Engineer: This site mixes nonpolar side chains and exposed strand backbone with charged groups. A binder has to cover the greasy parts without stranding polar atoms away from water. What are we working with?

Analyst: The target is a dinitrogenase iron-molybdenum cofactor biosynthesis domain-containing protein from Acidobacteriota, and the binder is a nanobody. All structures here are computed, and every statement about binding rests on a prediction, not a measurement.

Engineer: The target sequence is: MKRIAIPLVGGKFSEHFGGAEQFALVAVDETTKKPTSIEVTAAPPHARGAFPAWLRERRVDAVIVGGIGGRASSMFSAYGIDVVTGVAGGDPAVLATAYVAGELSSRGSRCEGGHLHDCDHHEHP

The starting nanobody, numbered sequentially rather than by an antibody scheme, is: QVQLVESGGGLVQPGRSLRLSCAASGYPIGLYSKAWYRQAPGKQRELVASINFLGSTDYADSVKGRFTISRDNGKNTVYLQMNSLKPEDTAVYYCNVGYGVYWGQGTQVTVSS

Computed backbone of the complex, before any changes:
Amino acid sequence: MKRIAIPLVGGKFSEHFGGAEQFALVAVDETTKKPTSIEVTAAPPHARGAFPAWLRERRVDAVIVGGIGGRASSMFSAYGIDVVTGVAGGDPAVLATAYVAGELSSRGSRCEGGHLHDCDHHEHP
Amino acid sequence: QVQLVESGGGLVQPGRSLRLSCAASGYPIGLYSKAWYRQAPGKQRELVASINFLGSTDYADSVKGRFTISRDNGKNTVYLQMNSLKPEDTAVYYCNVGYGVYWGQGTQVTVSS
């Protein structure tokens, strides 16, 4: 069983990891590659290192984001939690399933450094 | 994988109702977001109604108050109730699961005198 975290704002995929209001925690069966549950829970209060530590406590194996700050990324690396970057959006169950199936990997189309500026992207409509 | 089969389309007079069904097989779709799209001849496919994985619904302005999306996870089915049909609702209607990932074959709805 893999546990995949997907940041949410307004019930939708949040491109910015640090801006999440909630997380969708998707459980995916590694054998069937199918989602088995989604738990949506409030993100912890914003504090330095709070999100990565909080997700580690919830036994998260991977996080799927648009952009993520270098500090948070380093903390996930130290915890052995995989981070997929450059994702523009999608249904949490689809994203998590694609990750477990090996069909989702980090993309170079997003800006590094924790926010999505300077790359001809639009604000979410 | 997931297979989607729409049904319930047909030819109806203006002002009448139709109920579209989208039966899913191969895997339960209850954890996915679901939607109905439509495409009229010569036009781009457009979103008609959606129900996200949390159960929140949204509708195109042109159908608000007339169309209702619903789901029955026990039957692995999503529905579109279409009331007060107008000629401009004439289109092929497509079931969609997972924000564009899984698509049905479509069912024709024709509203004409």
């Amino acid at each position: 069983m893999k546990r995949i975290a997907i940041p949410l704002v307004g019930g939708k995929f949040s491109e910015h990891f640090g801006g999440a209001e909630q997380f969708a925690l998707v459980a995916v069966d590694e054998t069937t590659k199918k989602p088995t549950s989604i738990e949506v829970t409030a993100a912890p209060p914003h504090a330095r290192g709070a999100f990565p530590a909080w997700l580690r406590e919830r036994r998260v194996d991977a996080v799927i984001v648009g952009g993520i700050g270098g500090r948070a990324s380093s903390m996930f690396s130290a915890y052995g939690i995989d981070v997929v970057t450059g994702v523009a959006g999608g249904d949490p169950a689809v994203l998590a399933t694609a990750y477990v199936a090996g069909e989702l990997s980090s993309r170079g189309s997003r800006c590094e450094g924790g926010h999505l500026h300077d790359c001809d992207h639009h604000e979410h409509p | 994988q997931v297979q989607l089969v729409e049904s319930g389309g047909g030819l109806v007079q203006p002002g009448r109702s139709l109920r579209l069904s989208c039966a899913a097989s191969g895997y339960p779709i209850g954890l996915y977001s679901k939607a109905w799209y439509r495409q009229a001849p010569g036009k781009q496919r457009e979103l008609v109604a959606s129900i996200n994985f949390l159960g929140s619904t949204d509708y195109a302005d042109s159908v608000k108050g007339r169309f209702t999306i619903s789901r029955d996870n026990g039957k692995n089915t999503v529905y579109l109730q279409m009331n007060s049909l107008k000629p401009e609702d004439t289109a092929v209607y497509y079931c969609n699961v997972g924000y564009g990932v899984y698509w049905g074959q479509g069912t024709q709805v024709t509203v004409s005198s």

How do they meet?

Analyst: The binder's CDR1 lies along the target's strand from K34 to I38 and reaches helix residues A93 and V94 and loop residue D91. CDR2 covers the target's L8, I38, V40 and P92, while CDR3 meets G90, D91 and V94. This design is the first template, meaning the best so far, against which a variant is compared.

Engineer: What does L31Y do in CDR1?

Analyst: The predicted effect is negative. Leucine rests against the target's P35, T36, S37 and I38. Tyrosine keeps those contacts and adds a hydrogen bond to the T36 backbone, while the binder's F53 picks up V40. The contacts don't explain the decline, but an extra hydrogen bond is evidently no guarantee of a gain.

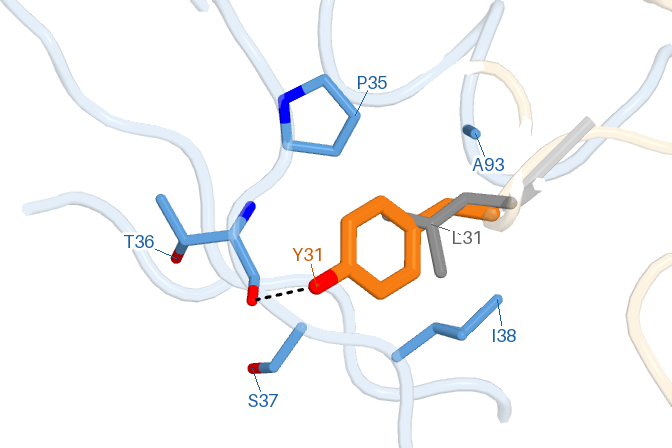
L31Y is shown beside target residues P35 to I38 and A93, with the old side chain gray, the new one orange and the target's residues blue. Dashes in these pictures mark polar contacts in a single prediction; the description keeps to bonds found in a majority of the models.

Engineer: And P28L+Y32F, both in CDR1?

Analyst: The modelled interface improves, and this becomes the template. Position 28 makes no consistent target contact with either side chain. F32 sits on the target's P35, A93 and V94, as tyrosine does. The binder's G26 gains a backbone hydrogen bond to K34, while Y27 loses its bond to the P35 backbone and Y99 leaves G90. Shedding a hydroxyl may suit that nonpolar patch, or removing proline may let the loop settle; neither replacement can take the credit alone.

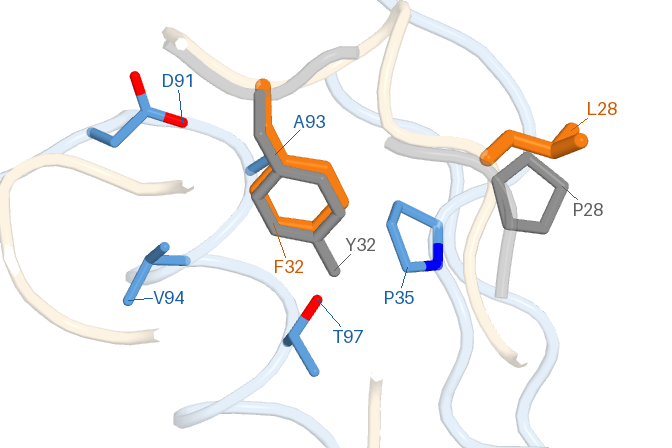
The view of P28L+Y32F includes target residues P35, D91, A93, V94 and T97.

Engineer: What about F53M in CDR2?

Analyst: It underperforms in silico. In the template, phenylalanine spans the target's L8, I38, V40 and P92, whereas methionine reaches only I38. The binder's Y27 also loses P35, though F32 gains D91. A broad ring probably covers this hydrophobic surface better than a narrow, flexible chain.

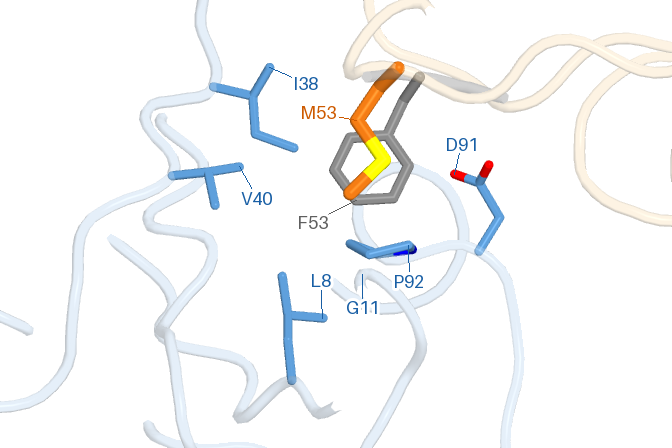
F53M appears with target residues L8, G11, I38, V40, D91 and P92.

Engineer: How does F32R fare?

Analyst: It is far less likely to bind, by the model. The prediction no longer settles on a reliable arrangement, so there are no new contacts to read. Plausibly, the target's P35, A93 and V94 offer a charged side chain little in exchange for the water it gives up.

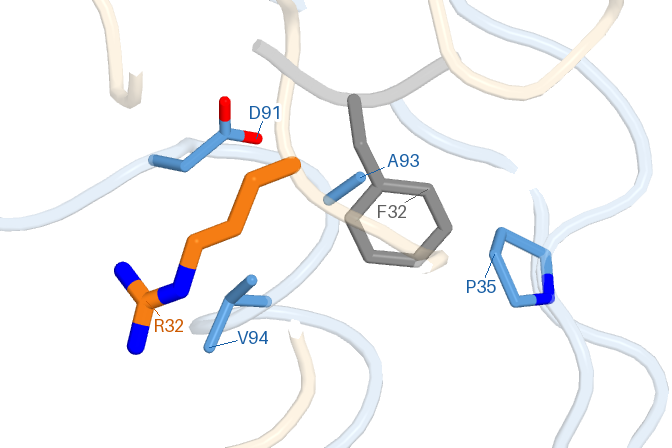
F32R is drawn near target residues P35, D91, A93 and V94.

Engineer: And F32L?

Analyst: It is predicted to be strongly deleterious, again with no dependable binding geometry. Leucine is nonpolar, so hydrophobicity alone seems insufficient here. The ring's size and flat face may be what bridges the target's strand and helix.

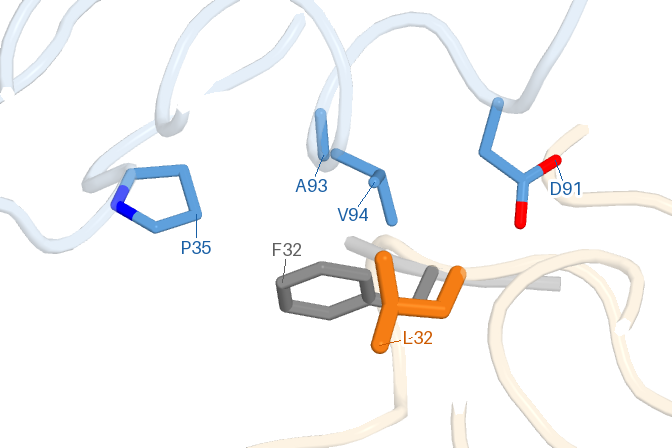
Target residues P35, D91, A93 and V94 surround the F32L replacement.

Engineer: What happens with F32H?

Analyst: The modelled interface deteriorates sharply. Histidine keeps the target's A93 and V94, touches D91 and hydrogen-bonds to it, and the binder's Y99 regains G90. But position 32 loses P35. A smaller, polar ring seems a poor substitute on this patch, even with a hydrogen bond.

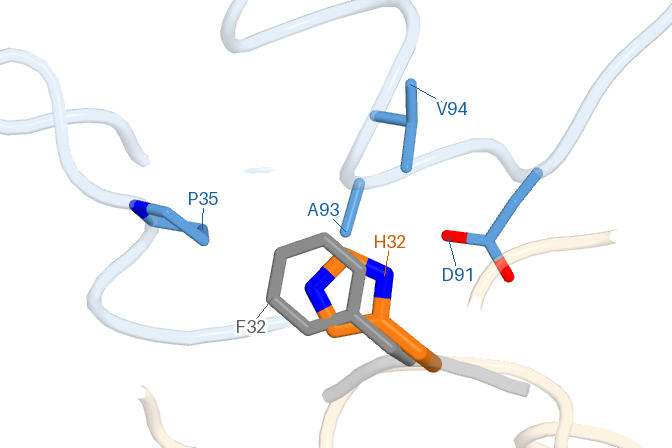
This close-up shows F32H with target residues P35, D91, A93 and V94.

Engineer: What comes of G26M+L31G in CDR1?

Analyst: The predicted effect is strongly negative, and the nanobody cannot be placed with confidence. In the template, G26 bonds through its backbone to the target's K34, and L31 covers P35 to I38. Glycine at 31 removes that side chain, while methionine at 26 may restrict the loop's backbone. Either could be responsible.

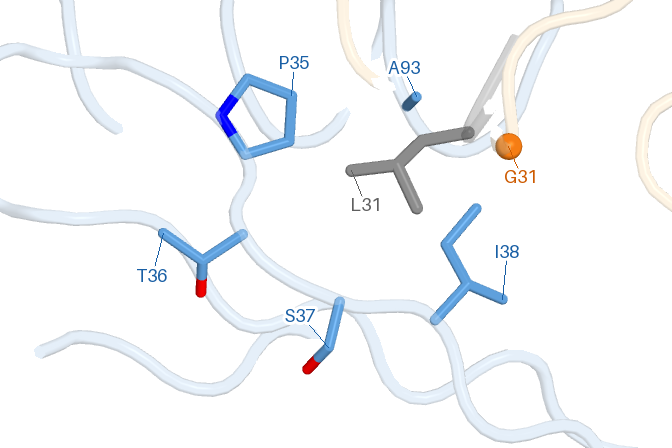
L31G is shown with target residues P35 to I38 and A93, the variant laid onto the template's pose.

Engineer: And L31A+F32I?

Analyst: This pair is less likely to bind, by the model. A31 only grazes the target's I38, and I32 only brushes D91 and V94. The loop appears to shift: the binder's I29 now meets P35 and S37, and Y27 recovers its bond to the P35 backbone, but G26 loses K34 and F53 loses I38. The new contacts apparently don't make up for shrinking both side chains.

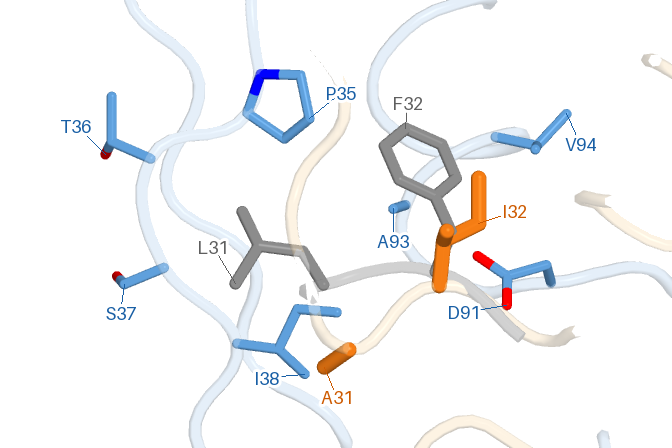
L31A+F32I is pictured against target residues P35 to I38, D91, A93 and V94.

Engineer: What does S33N do in CDR1?

Analyst: It outperforms the template by a wide margin in silico and is carried forward. Serine hydrogen-bonds to the target's D91 through both backbone and side chain. Asparagine keeps both bonds and also nestles against D91. The binder's F32 gains D91 and Y99 regains G90, though F53 loses L8. The slightly larger amide may fit the aspartate more snugly while still donating a hydrogen bond.

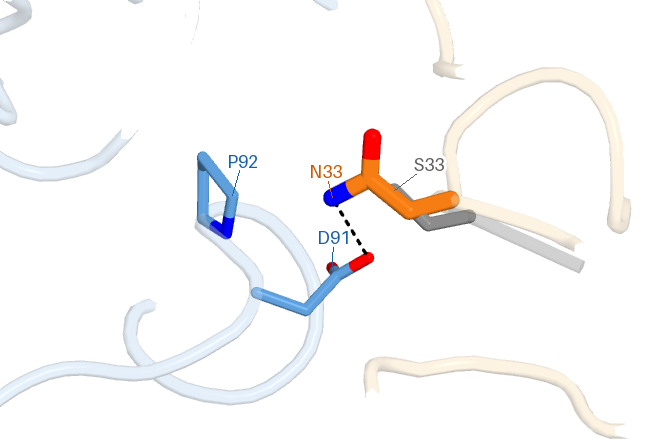
S33N is shown next to target residues D91 and P92.

Engineer: What about F32L+Y99W, spanning CDR1 and CDR3?

Analyst: The modelled interface deteriorates severely, leaving no trustworthy pose. The template's F32 lies against the target's P35, D91, A93 and V94, and Y99 against G90 and D91. Since F32L alone has a similar effect on the earlier template, we learn little about tryptophan, except that the variant is not rescued.

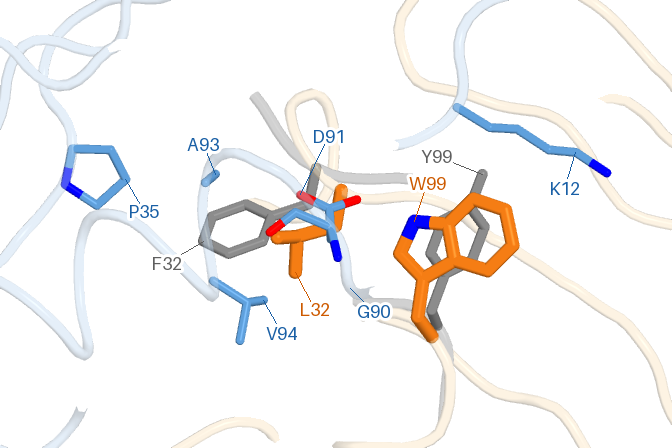
F32L+Y99W appears with target residues K12, P35, G90, D91, A93 and V94.

Engineer: And V101Q in CDR3?

Analyst: It is predicted to be neutral, so the template keeps valine. Both side chains touch the target's V94. Glutamine may make that contact with its methylene groups while leaving its amide in water.

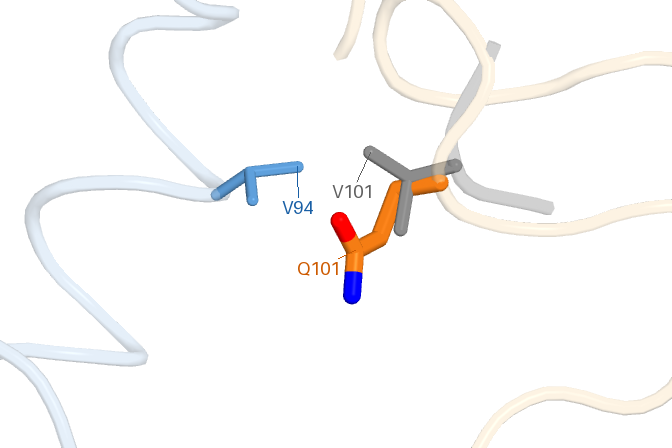
V101Q is drawn beside target residue V94.

Engineer: How does Y99D fare?

Analyst: It is more likely to bind, by the model, and becomes the template. Tyrosine leans on the target's G90 and D91. Aspartate gives up G90, stays against D91 and hydrogen-bonds to its backbone. That bond might help, but two negative charges now sit close together, and the binder's N33 loses its side-chain bond to D91. The contacts don't fully account for the gain.

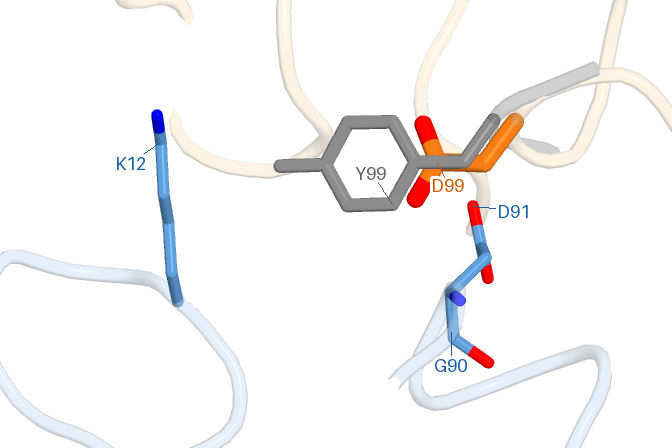
The view of Y99D includes target residues K12, G90 and D91.

Engineer: What about D99E?

Analyst: The predicted effect is negligible, and aspartate stays. Glutamate still touches the target's D91, with the same closeness of like charges, but lacks the bond to its backbone. That bond therefore seems dispensable, and unlikely to be the whole explanation for aspartate's advantage over tyrosine.

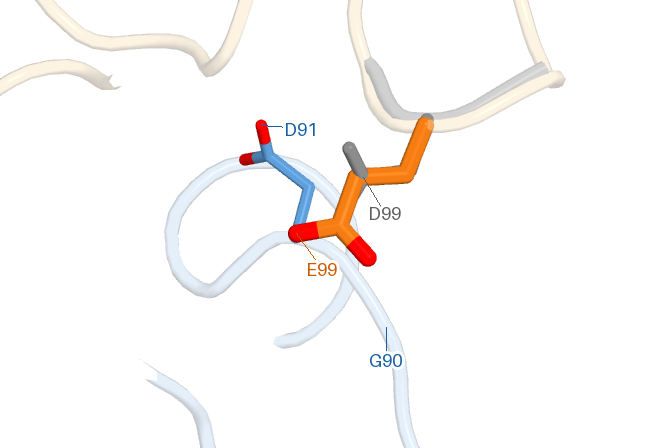
D99E is shown with target residues G90 and D91.

Engineer: And D99F?

Analyst: That underperforms in silico. Phenylalanine contacts the target's G90 and D91, as tyrosine does, and the binder's N33 recovers its side-chain bond to D91. The backbone bond from position 99 and the like-charge pairing both disappear. The predictions thus prefer either acid to either ring, perhaps because a carboxylate suits a polar loop edge, though the contacts leave the cause open.

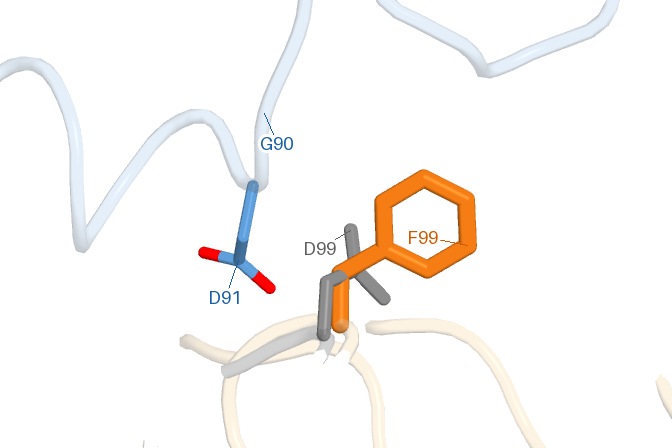
Target residues G90 and D91 are drawn alongside D99F.

Engineer: What does Y27Q+N33Y do in CDR1?

Analyst: The predicted effect is strongly negative. Q27 keeps the target's K34 but loses P35. Y33 retains the backbone bond and contact with D91, yet the binder's D99 loses its bond to the D91 backbone and its charge no longer sits close by. Lost cover on P35 and crowding around D91 are both plausible, and this variant cannot separate them.

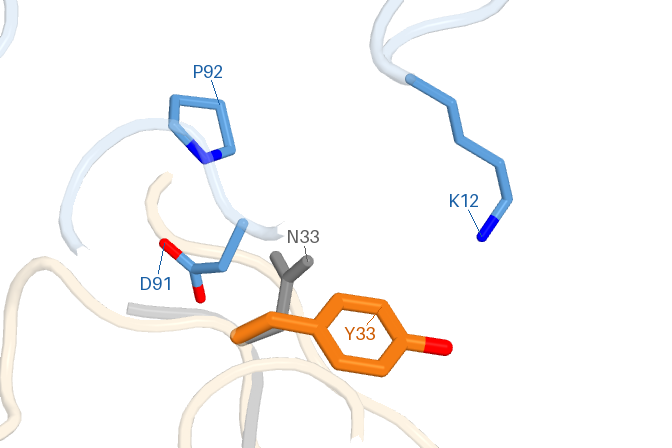
N33Y is pictured with target residues K12, D91 and P92.

Engineer: And N33K+L54M, across CDR1 and CDR2?

Analyst: The pair is predicted to be highly deleterious. K33 keeps the backbone bond and contact with the target's D91, but no salt bridge appears. M54 keeps leucine's contact with V40 and adds G11. Meanwhile, the binder's F32 and D99 both lose contact with D91. A long lysine may displace its neighbours, although methionine could share the blame.

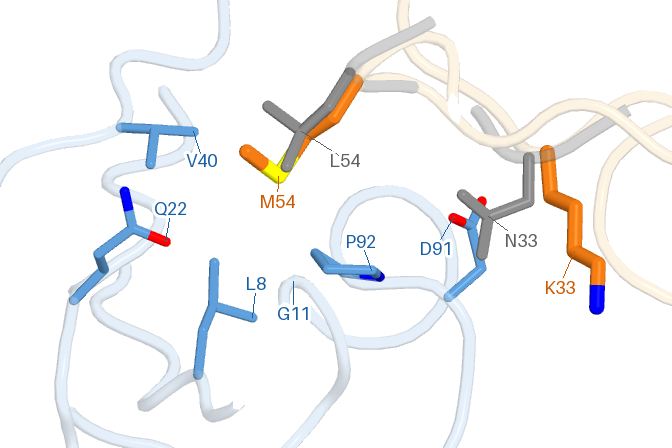
N33K+L54M appears with target residues L8, G11, Q22, V40, D91 and P92.

Engineer: Which design comes out best overall?

Analyst: The one carrying P28L+Y32F+S33N+Y99D. It has a confidently modelled interface and is far more likely to bind than the start, by the model. Its sequence is: QVQLVESGGGLVQPGRSLRLSCAASGYLIGLFNKAWYRQAPGKQRELVASINFLGSTDYADSVKGRFTISRDNGKNTVYLQMNSLKPEDTAVYYCNVGDGVYWGQGTQVTVSS

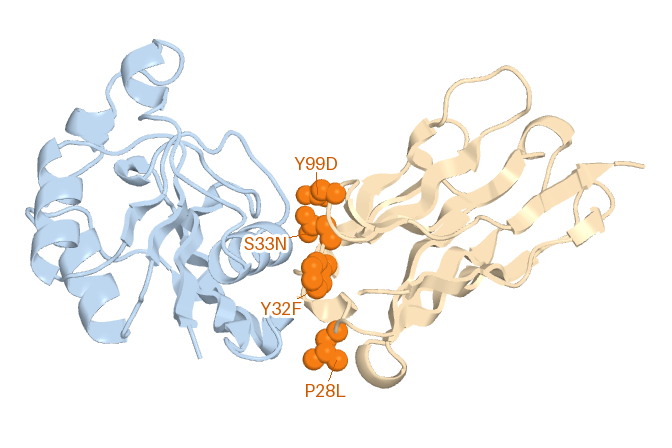
The final complex shows the target in pale blue and the binder in pale orange, with side chains that differ from the start as orange spheres.

Engineer: So what does this target want from a binder?

Analyst: The predictions favor nonpolar cover over its strand and helix, with polar partners around D91. On the binder, that means phenylalanine at 32 across the target's P35, A93 and V94, leucine at 31 along P35 to I38, and phenylalanine at 53 over I38, V40 and P92. Beside D91, they favor asparagine at 33 and an acid at 99. The binder's G26, Y27 and L54 also contact the target, though none is changed alone, and position 101 accepts valine or glutamine.

The predictions argue against smaller or charged residues at 32, tyrosine at 31, methionine at 53, and phenylalanine or tyrosine at 99. Shrinking 31 or placing a long or bulky residue at 33 also looks unfavorable, though that evidence comes only from paired replacements.